# Substitutions in an antibody Fv against neuronal cell adhesion molecule

The target is a fibronectin type-III domain of human neuronal cell adhesion molecule.

Target sequence: APSSLKIVNPTLDSLTLEWDPPSHPNGILTEYTLKYQPINSTHELGPLVDLKIPANKTRWTLKNLNFSTRYKFYFYAQTSAGSGSQITEEAVTTVDEA

Starting Fv, numbered sequentially along each chain: VH: EVQLVQSGAEVKKPGESLKISCKASGYTFTNNFIGWVRQMPGKGLEWMGIISPFNSGTRYSPSFQGQVTISADKSISTAYLQWSSLKASDTAMYYCARMIVGESGFDYWGQGTLVTVSS VL: DIQMTQSPSSLSASVGDRVTITCQASQDIDDDLNWYQQKPGKAPKLLIYDADKLQTGVPSRFSGSGSGTDFTLTISSLQPEDIATYYCQQEYSSTAWTFGQGTKVEIK

Folding the sequences together gives this model.
């Protein structure tokens, strides 16, 4: 599994994720899977997006996201031996500081 | 098949209110932005603002902030553009257009609604 | 606001000519630049997104290039149905999105 996942520099329509690659992968790292979905104020979940990210990345920016919206992220590495452990995080797209 | 169908042309006088509509079909309405674009006669395109029907979040171009209201009714898959008091300078063609959340570009457009404001 | 300046504002060319339209942003917008075609009396149509990606159903004679502040739309061999006005549009995160003033393309 990746050793961390953090969200940096959120904006009103983008979120940037950063992580450290697995320190002890089981097999050869082939890619990452990032899944995410928005959550509204009543905790209803929106559509789940499923992305594959190249193994050589440790940072990824999601653009054109919903405004002022909480997103839930599900993140894990893929290796020649299968999927690693999942990390779950949340972040909010924001508005300009008033 | 994705379609955006706008309400018909309007002829109005200055000071009147107006609400025009954009009805979407062929896709999941709440998964996609709807933007509004103005084109004054013989002029180029101007982005007015955008709405996410997921949570009704809106963003306006500074040129249009406070001048119009963008809204949506997700129960009937319809977005709206609305003026409380029209001006002659509001005479223009108004387009709605879709952008998939997380993607780029307005990939489907309505046919346009011509608004004419004159005394 | 980010200003988008297109060049030329109009042009006239023969069928089969290579046509190049440029778009300059007032600041670095990465590759967040789209191109639209608008034929007379019609709604705009997305041609190119993210500077160089061709929208589905758009003929391969259209291509886009550039990043940062300088962007180009190219029609490799102009066809009669390409008579239109072309607009660039920046989509940079957290900004008011803006269009260029348009480039009118006519057949000579």
């Amino acid at each position: 599994a990746p050793s961390s996942l953090k969200i940096v520099n959120p904006t009103l329509d983008s979120l940037t994720l950063e992580w450290d690659p697995p320190s002890h992968p089981n097999g050869i790292l082939t890619e990452y899977t990032l899944k995410y979905q928005p959550i509204n104020s009543t905790h209803e979940l929106g559509p789940l997006v499923d992305l594959k990210i190249p193994a050589n990345k440790t940072r990824w920016t999601l653009k054109n996201l919903n405004f002022s919206t909480r997103y839930k992220f599900y993140f894990y590495a893929q290796t020649s031996a299968g999927s690693g452990s999942q990390i779950t995080e949340e972040a909010v797209t924001t508005v300009d500081e008033a | 098949e994705v379609q955006l169908v706008q309400s018909g042309a309007e002829v109005k006088k200055p000071g009147e209110s107006l609400k025009i509509s954009c009805k979407a079909s062929g896709y999941t309405f709440t998964n996609n932005f709807i933007g509004w674009v103005r084109q004054m006669p013989g002029k180029g395109l101007e982005w007015m603002g955008i709405i996410s029907p997921f949570n009704s979040g809106t963003r306006y171009s500074p040129s249009f902030q406070g001048q119009v209201t963008i809204s949506a009714d997700k129960s009937i898959s319809t977005a709206y553009l609305q003026w409380s008091s029209l001006k002659a300078s509001d005479t223009a063609m108004y387009y709605c257009a879709r952008m998939i959340v997380g993607e780029s570009g307005f990939d489907y457009w309505g046919q346009g609604t011509l608004v004419t404001v004159s005394s | 606001d980010i200003q988008m300046t297109q060049s030329p504002s109009s042009l006239s060319a023969s069928v089969g000519d290579r046509v190049t339209i440029t778009c300059q942003a007032s600041q670095d917008i990465d590759d967040d630049l789209n191109w639209y075609q608008q034929k007379p009396g019609k709604a705009p149509k997305l041609l190119i997104y993210d500077a160089d990606k061709l929208q589905t159903g758009v003929p391969s004679r259209f291509s886009g290039s550039g990043s940062g502040t300088d962007f180009t739309l190219t029609i490799s061999s102009l066809q009669p149905e390409d008579i239109a006005t072309y607009y660039c549009q920046q989509e940079y995160s957290s900004t008011a999105w803006t269009f260029g003033q348009g480039t009118k393309v006519e057949i000579k």

All structures and outcomes here are a model's predictions, plausible but unconfirmed by measurement.

1. Q: In the starting design, VH F54 rests against target P38 and N66, VH R59 against target L12 and F67, and VH G102 shares a backbone hydrogen bond with target N64. Would VH F54L, R59S and G102A change predicted binding?

A: Yes, it is much weaker, so the starting design remains the running best. The mutant has no reliable placement, and the cause stays unresolved.

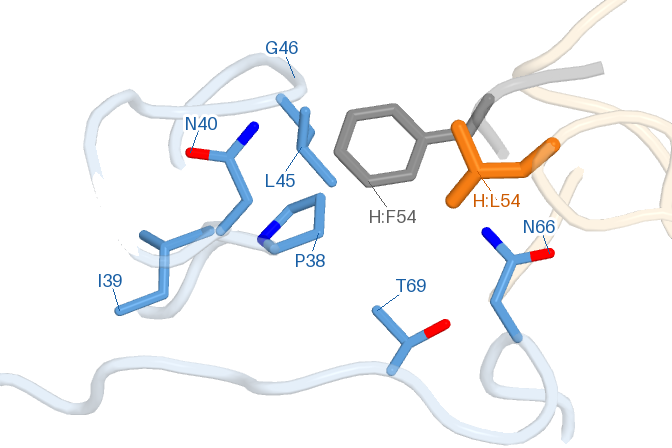
VH F54L near target P38 and N66, with the old side chain gray, the new one orange and target residues blue. Only one of the repeated predictions is pictured each time, with dashes for its possible hydrogen bonds; only those that persist from model to model count as bonds in the text.

2. Q: VH R59 in CDR-H2 meets target L12 and F67, while VL W97 in CDR-L3 grazes target D13 and N64. Are VH R59V and VL W97N deleterious to modelled binding?

A: No, they are about neutral, and the running best stands. Valine still touches target F67, asparagine makes no lasting contact, and VL E91 loses its hydrogen bond to target N64. Neither original side chain seems essential.

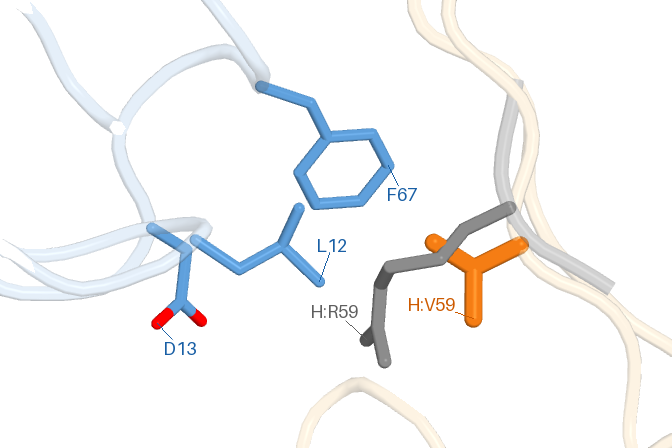
VH R59V beside target L12, D13 and F67.

3. Q: VH F33 lies along target N64 to F67, VH T58 brushes target F67, and VH G102 bonds to target N64. Is predicted complex formation favoured or disfavoured by VH F33S, T58Y and G102T?

A: Strongly disfavoured, and the mutant is dropped. No dependable arrangement emerges; lost aromatic packing or crowding at VH 102 could contribute.

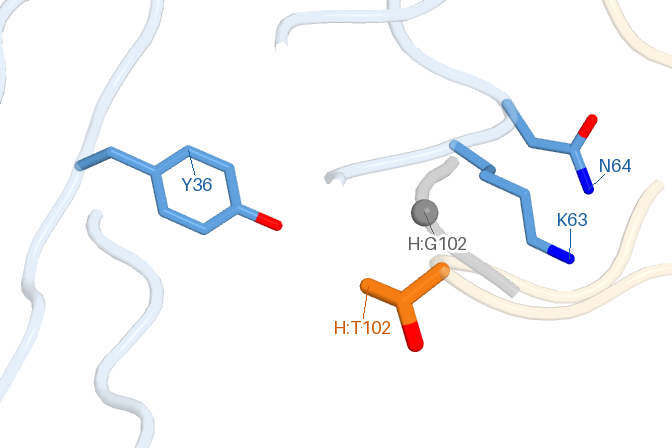
VH G102T, overlaid on the earlier design's pose, near target Y36, K63 and N64.

4. Q: If we make VH T58F and G102D, at the same light contact with target F67 and backbone bond with target N64, do we lose predicted affinity?

A: Yes, it falls, and neither is kept. The pose is again uncertain. Every losing mutant so far replaces VH G102, hinting that CDR-H3 prefers glycine's small size and flexibility, though none isolates it.

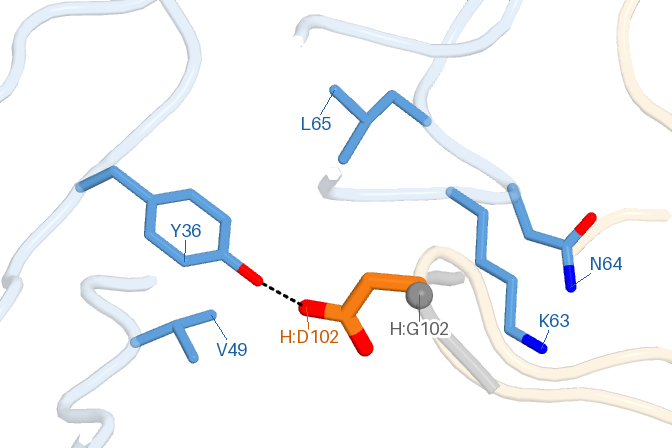
VH G102D among target Y36, V49, K63, N64 and L65.

5. Q: VH N31 in CDR-H1 touches target P47; in CDR-H3, VH M99 touches target N64 and VH F106 has no persistent partner. Would VH N31Y, M99K and F106Y alter computed binding?

A: Yes, it is stronger, and this becomes the running best. VH Y31 covers target G46 and P47, and VH K99 and S104 hydrogen-bond to target N64, while VH Y106 stays unengaged. Ring packing and the new bonds plausibly outweigh the losses, which include the contacts of VH F33 and VL E91 with target N64.

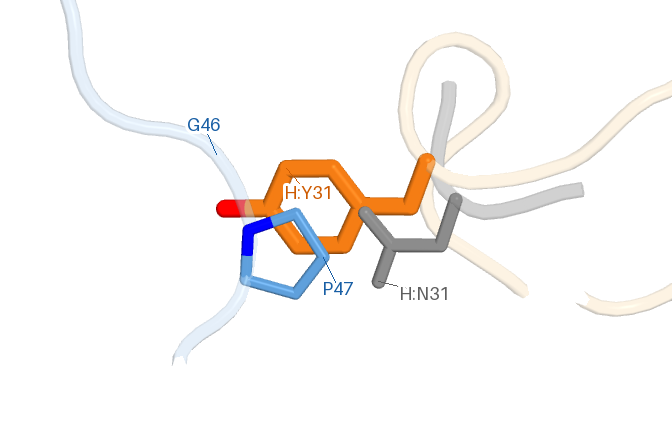
VH N31Y beside target G46 and P47.

6. Q: VH Y31 covers target G46 and P47, and VH F33 lies against target L65, N66 and F67. Are VH Y31H and F33S deleterious to predicted binding?

A: Yes, severely, and both are discarded. Histidine reaches only target P47, and serine merely skims target N66. The smaller side chains probably give up too much packing.

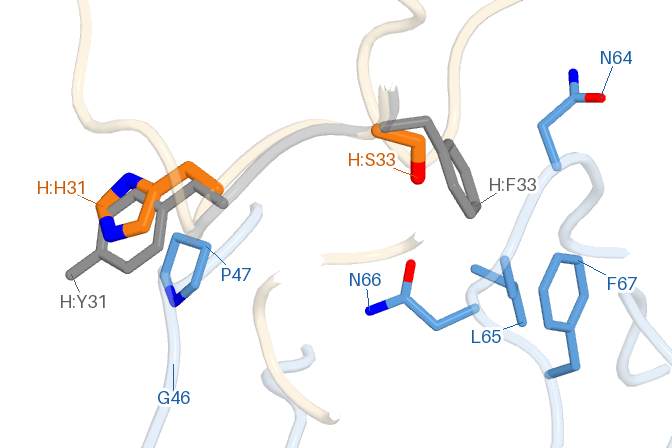
VH F33S and Y31H with target G46, P47 and N64 to F67.

7. Q: VH S52 in CDR-H2 hydrogen-bonds to target N66, and VH S104 in CDR-H3 to target N64. Do VH S52D and S104P favour or disfavour the modelled complex?

A: They favour it, giving a new running best. Aspartate keeps the bond to target N66, adds one to target F67's backbone and nestles against both, while proline gives up serine's bond. VH F54 gains contacts with target N40 and L45, and VH R59 a salt bridge to target D13. A better seated CDR-H2 may explain the gain.

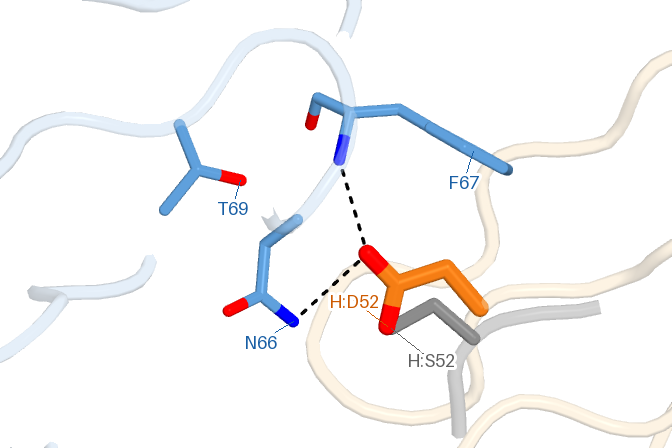
VH S52D near target N66, F67 and T69.

8. Q: VH G102 bonds to target N64, which VH P104 grazes, and VL S93 hydrogen-bonds to target T11, D13 and S14. If we make VH G102R, VH P104S and VL S93N, do we lose computed affinity?

A: Yes, it falls sharply, so the running best holds. Arginine keeps the backbone bond and reaches target Y36 and V49, and VH S104 bonds to target N64 again. However, VL N93 loses serine's bonds and VL S94 its bond to target D13, so CDR-L3 may be where the damage lies.

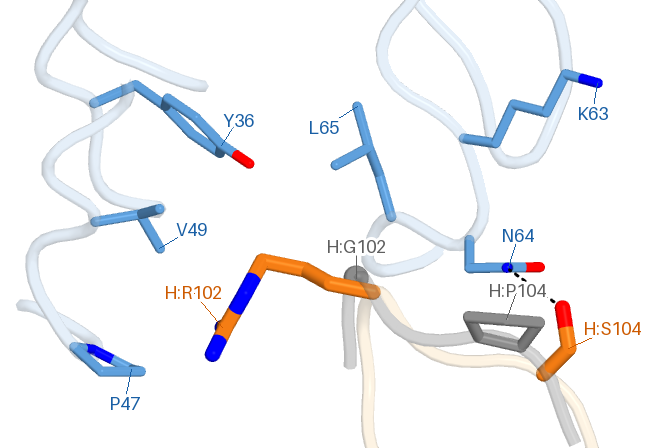
VH G102R and P104S near target Y36, V49 and N64.

9. Q: VH Y31 covers target G46 and P47, VH D52 bonds to target N66 and F67, and VH N55 to target F67 and T69. Would VH Y31M, D52Q and N55L change expected binding?

A: Yes, it is far weaker, and none is retained. The model cannot place this mutant reliably. Glutamine's extra length and leucine's nonpolar side chain could disrupt CDR-H2's hydrogen bonds.

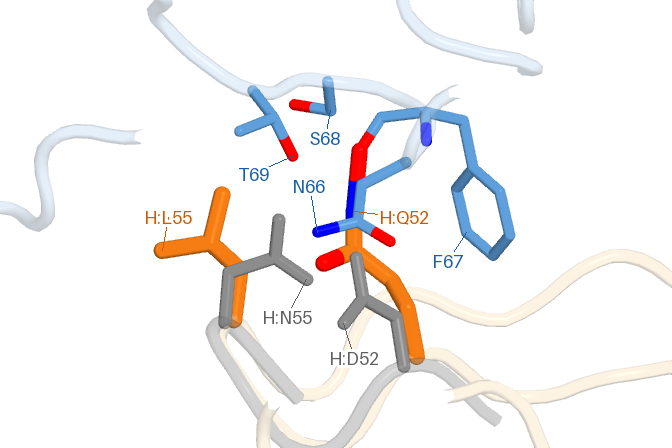
VH N55L and D52Q alongside target N66 to T69.

10. Q: VH F54 sits among target P38, I39, N40, L45, G46 and T69, and VL S94's backbone bonds to target D13. Are VH F54G and VL S94T deleterious to predicted binding?

A: Yes, highly, and they are set aside. Glycine makes no lasting contact, while threonine touches target T11 in place of the old bond. Salt bridges from VH R59 and VL D31 also vanish. Removing so well surrounded a ring is a likely contributor.

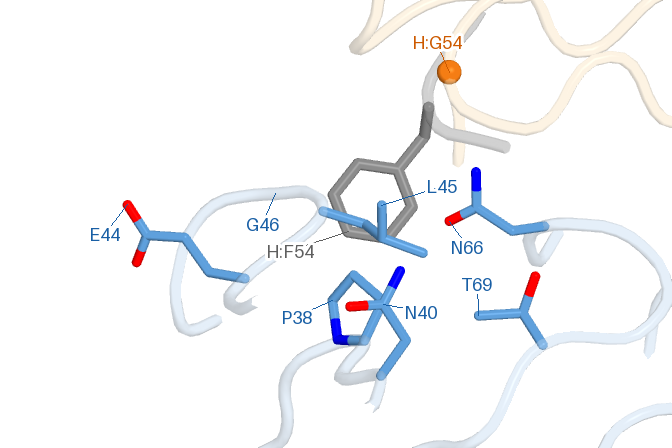
VH F54G amid target P38, N40, L45, G46 and T69.

11. Q: VH Y31 meets target G46 and P47, VH N55 bonds to target F67 and T69, and VL E91 brushes target N64. Is computed complex formation favoured or disfavoured by VH Y31T, VH N55K and VL E91D?

A: Heavily disfavoured, leaving the running best unchanged. Threonine hardly reaches target P47, lysine trades asparagine's bonds for one to target S68's backbone, and aspartate remains marginal. VH F54 loses its bond to target N40, suggesting that the long lysine unsettles CDR-H2.

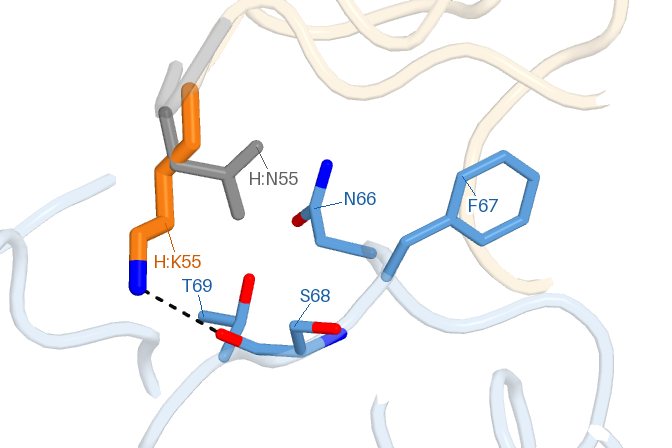
VH N55K beside target N66 to T69.

12. Q: VH I50 leans on target F67, and VL S94's backbone bonds to target D13. If we make VH I50K and VL S94R, do we lose modelled affinity?

A: Yes, it falls, and neither carries forward. Lysine still meets target F67, but arginine loses the bond and only skims target L12, D13 and E97. Charge beside a hydrophobic ring, or bulk in CDR-L3, may be responsible.

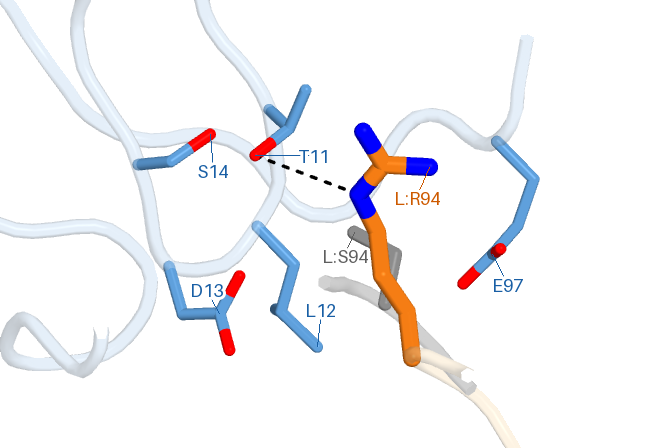
VL S94R near target L12, D13 and E97.

13. Q: VH Y31 covers target G46 and P47, VL D31 in CDR-L1 forms a salt bridge with target K63, and VL E91 grazes target N64. Would VH Y31R, VL D31K and VL E91V affect predicted binding?

A: Yes, it is weaker, and the running best stays. Arginine keeps only target P47, and both new VL residues disengage. Replacing a salt bridge with like charges probably contributes.

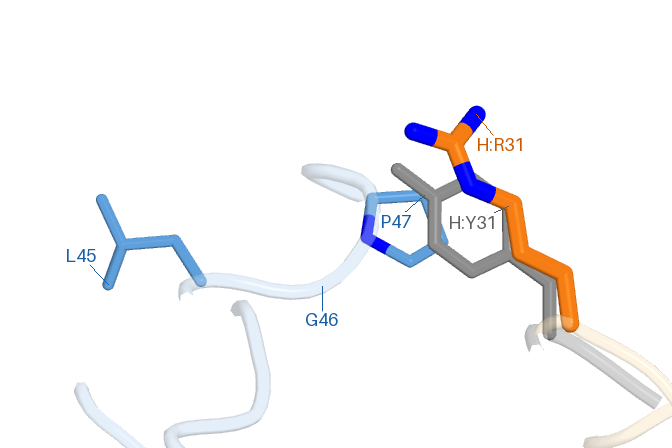
VH Y31R next to target L45, G46 and P47.

14. Q: VH F33 contacts target N64, N66 and F67, and VL W97 brushes target D13. Are VH F33Y and VL W97F deleterious to computed binding?

A: Yes, greatly, and both are dropped. No trustworthy pose results. Since mutant 2 tolerates replacing VL W97, suspicion falls on tyrosine's added hydroxyl, which may lack room.

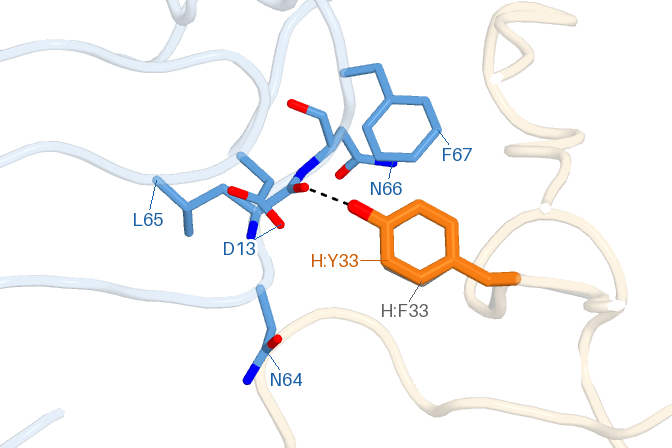
VH F33Y near target D13 and N64 to F67.

15. Q: VH T28 in CDR-H1 has no regular target partner, and VH G57 in CDR-H2 just reaches target F67. Do VH T28S and G57I favour or disfavour the predicted complex?

A: They favour it, and the mutant becomes the running best. Serine stays unengaged, while isoleucine and VL W97 now press against target F67. Burying that ring more fully probably outweighs losses such as VH R59's salt bridge and VL S93's bond to target S14.

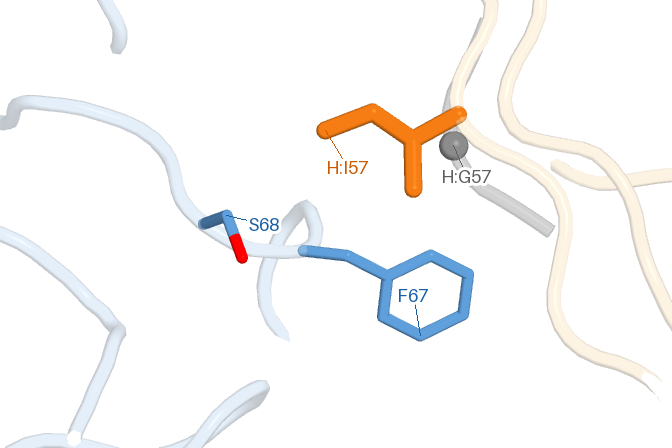
VH G57I beside target F67 and S68.

16. Q: VH V101 rests on target L65 and N66, and VL S93 bonds to target T11 and D13. If we make VH V101A and VL S93L, do we lose expected affinity?

A: Yes, it falls, and neither is kept. Alanine only grazes target N64 and N66, and leucine exchanges serine's bonds for contact with target K63. VL W97 also leaves target F67. Contacts gained elsewhere apparently fail to compensate.

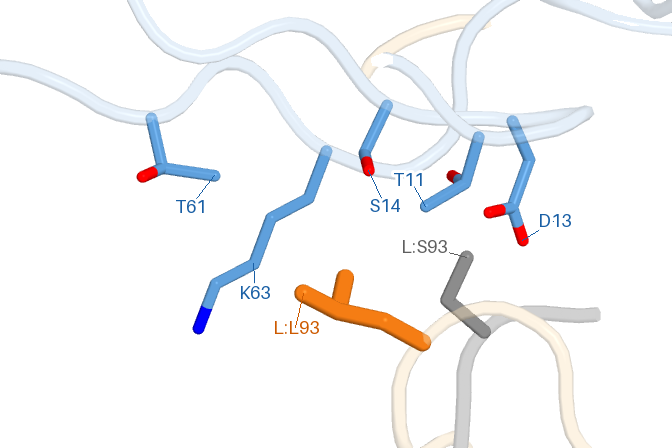
VL S93L among target T11, D13, S14 and K63.

The overall best is mutant 15, predicted to bind far better than the start. It carries VH T28S, N31Y, S52D, G57I, M99K, S104P and F106Y.

Final sequence: VH: EVQLVQSGAEVKKPGESLKISCKASGYSFTYNFIGWVRQMPGKGLEWMGIIDPFNSITRYSPSFQGQVTISADKSISTAYLQWSSLKASDTAMYYCARKIVGEPGYDYWGQGTLVTVSS VL: DIQMTQSPSSLSASVGDRVTITCQASQDIDDDLNWYQQKPGKAPKLLIYDADKLQTGVPSRFSGSGSGTDFTLTISSLQPEDIATYYCQQEYSSTAWTFGQGTKVEIK

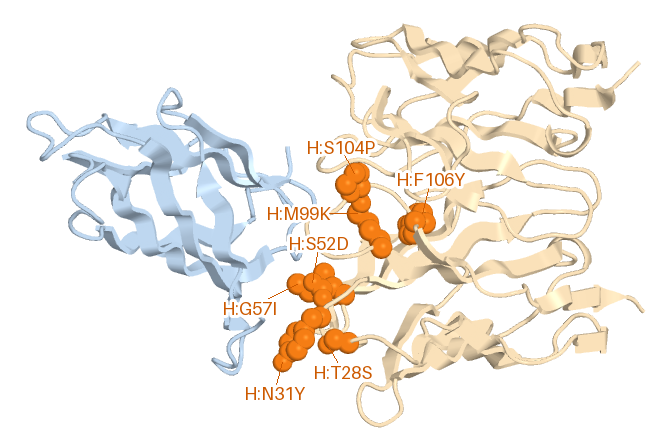
The final complex, with the target pale blue, the binder pale orange and side chains that differ from the start as orange spheres.

Because substitutions come in groups, preferences at single positions are inferences. The predictions favour enclosing target F67 with hydrophobic VH F33, I50 and I57, helped by VL W97. They also favour aromatic rings at VH 31, over target G46 and P47, and VH 54, between target P38 and L45, with VH V101 against target L65.

The preferred polar partners are VH D52 for target N66, VH N55 for target T69, VH K99 and the VH G102 backbone for target N64, acidic VL D31 and D32 for target K63, and small VL S93 for target T11 and D13. The predictions argue against shrinking the VH rings, adding a hydroxyl to VH F33, replacing VH G102, enlarging VL S93 or S94, and placing positive charge opposite target K63.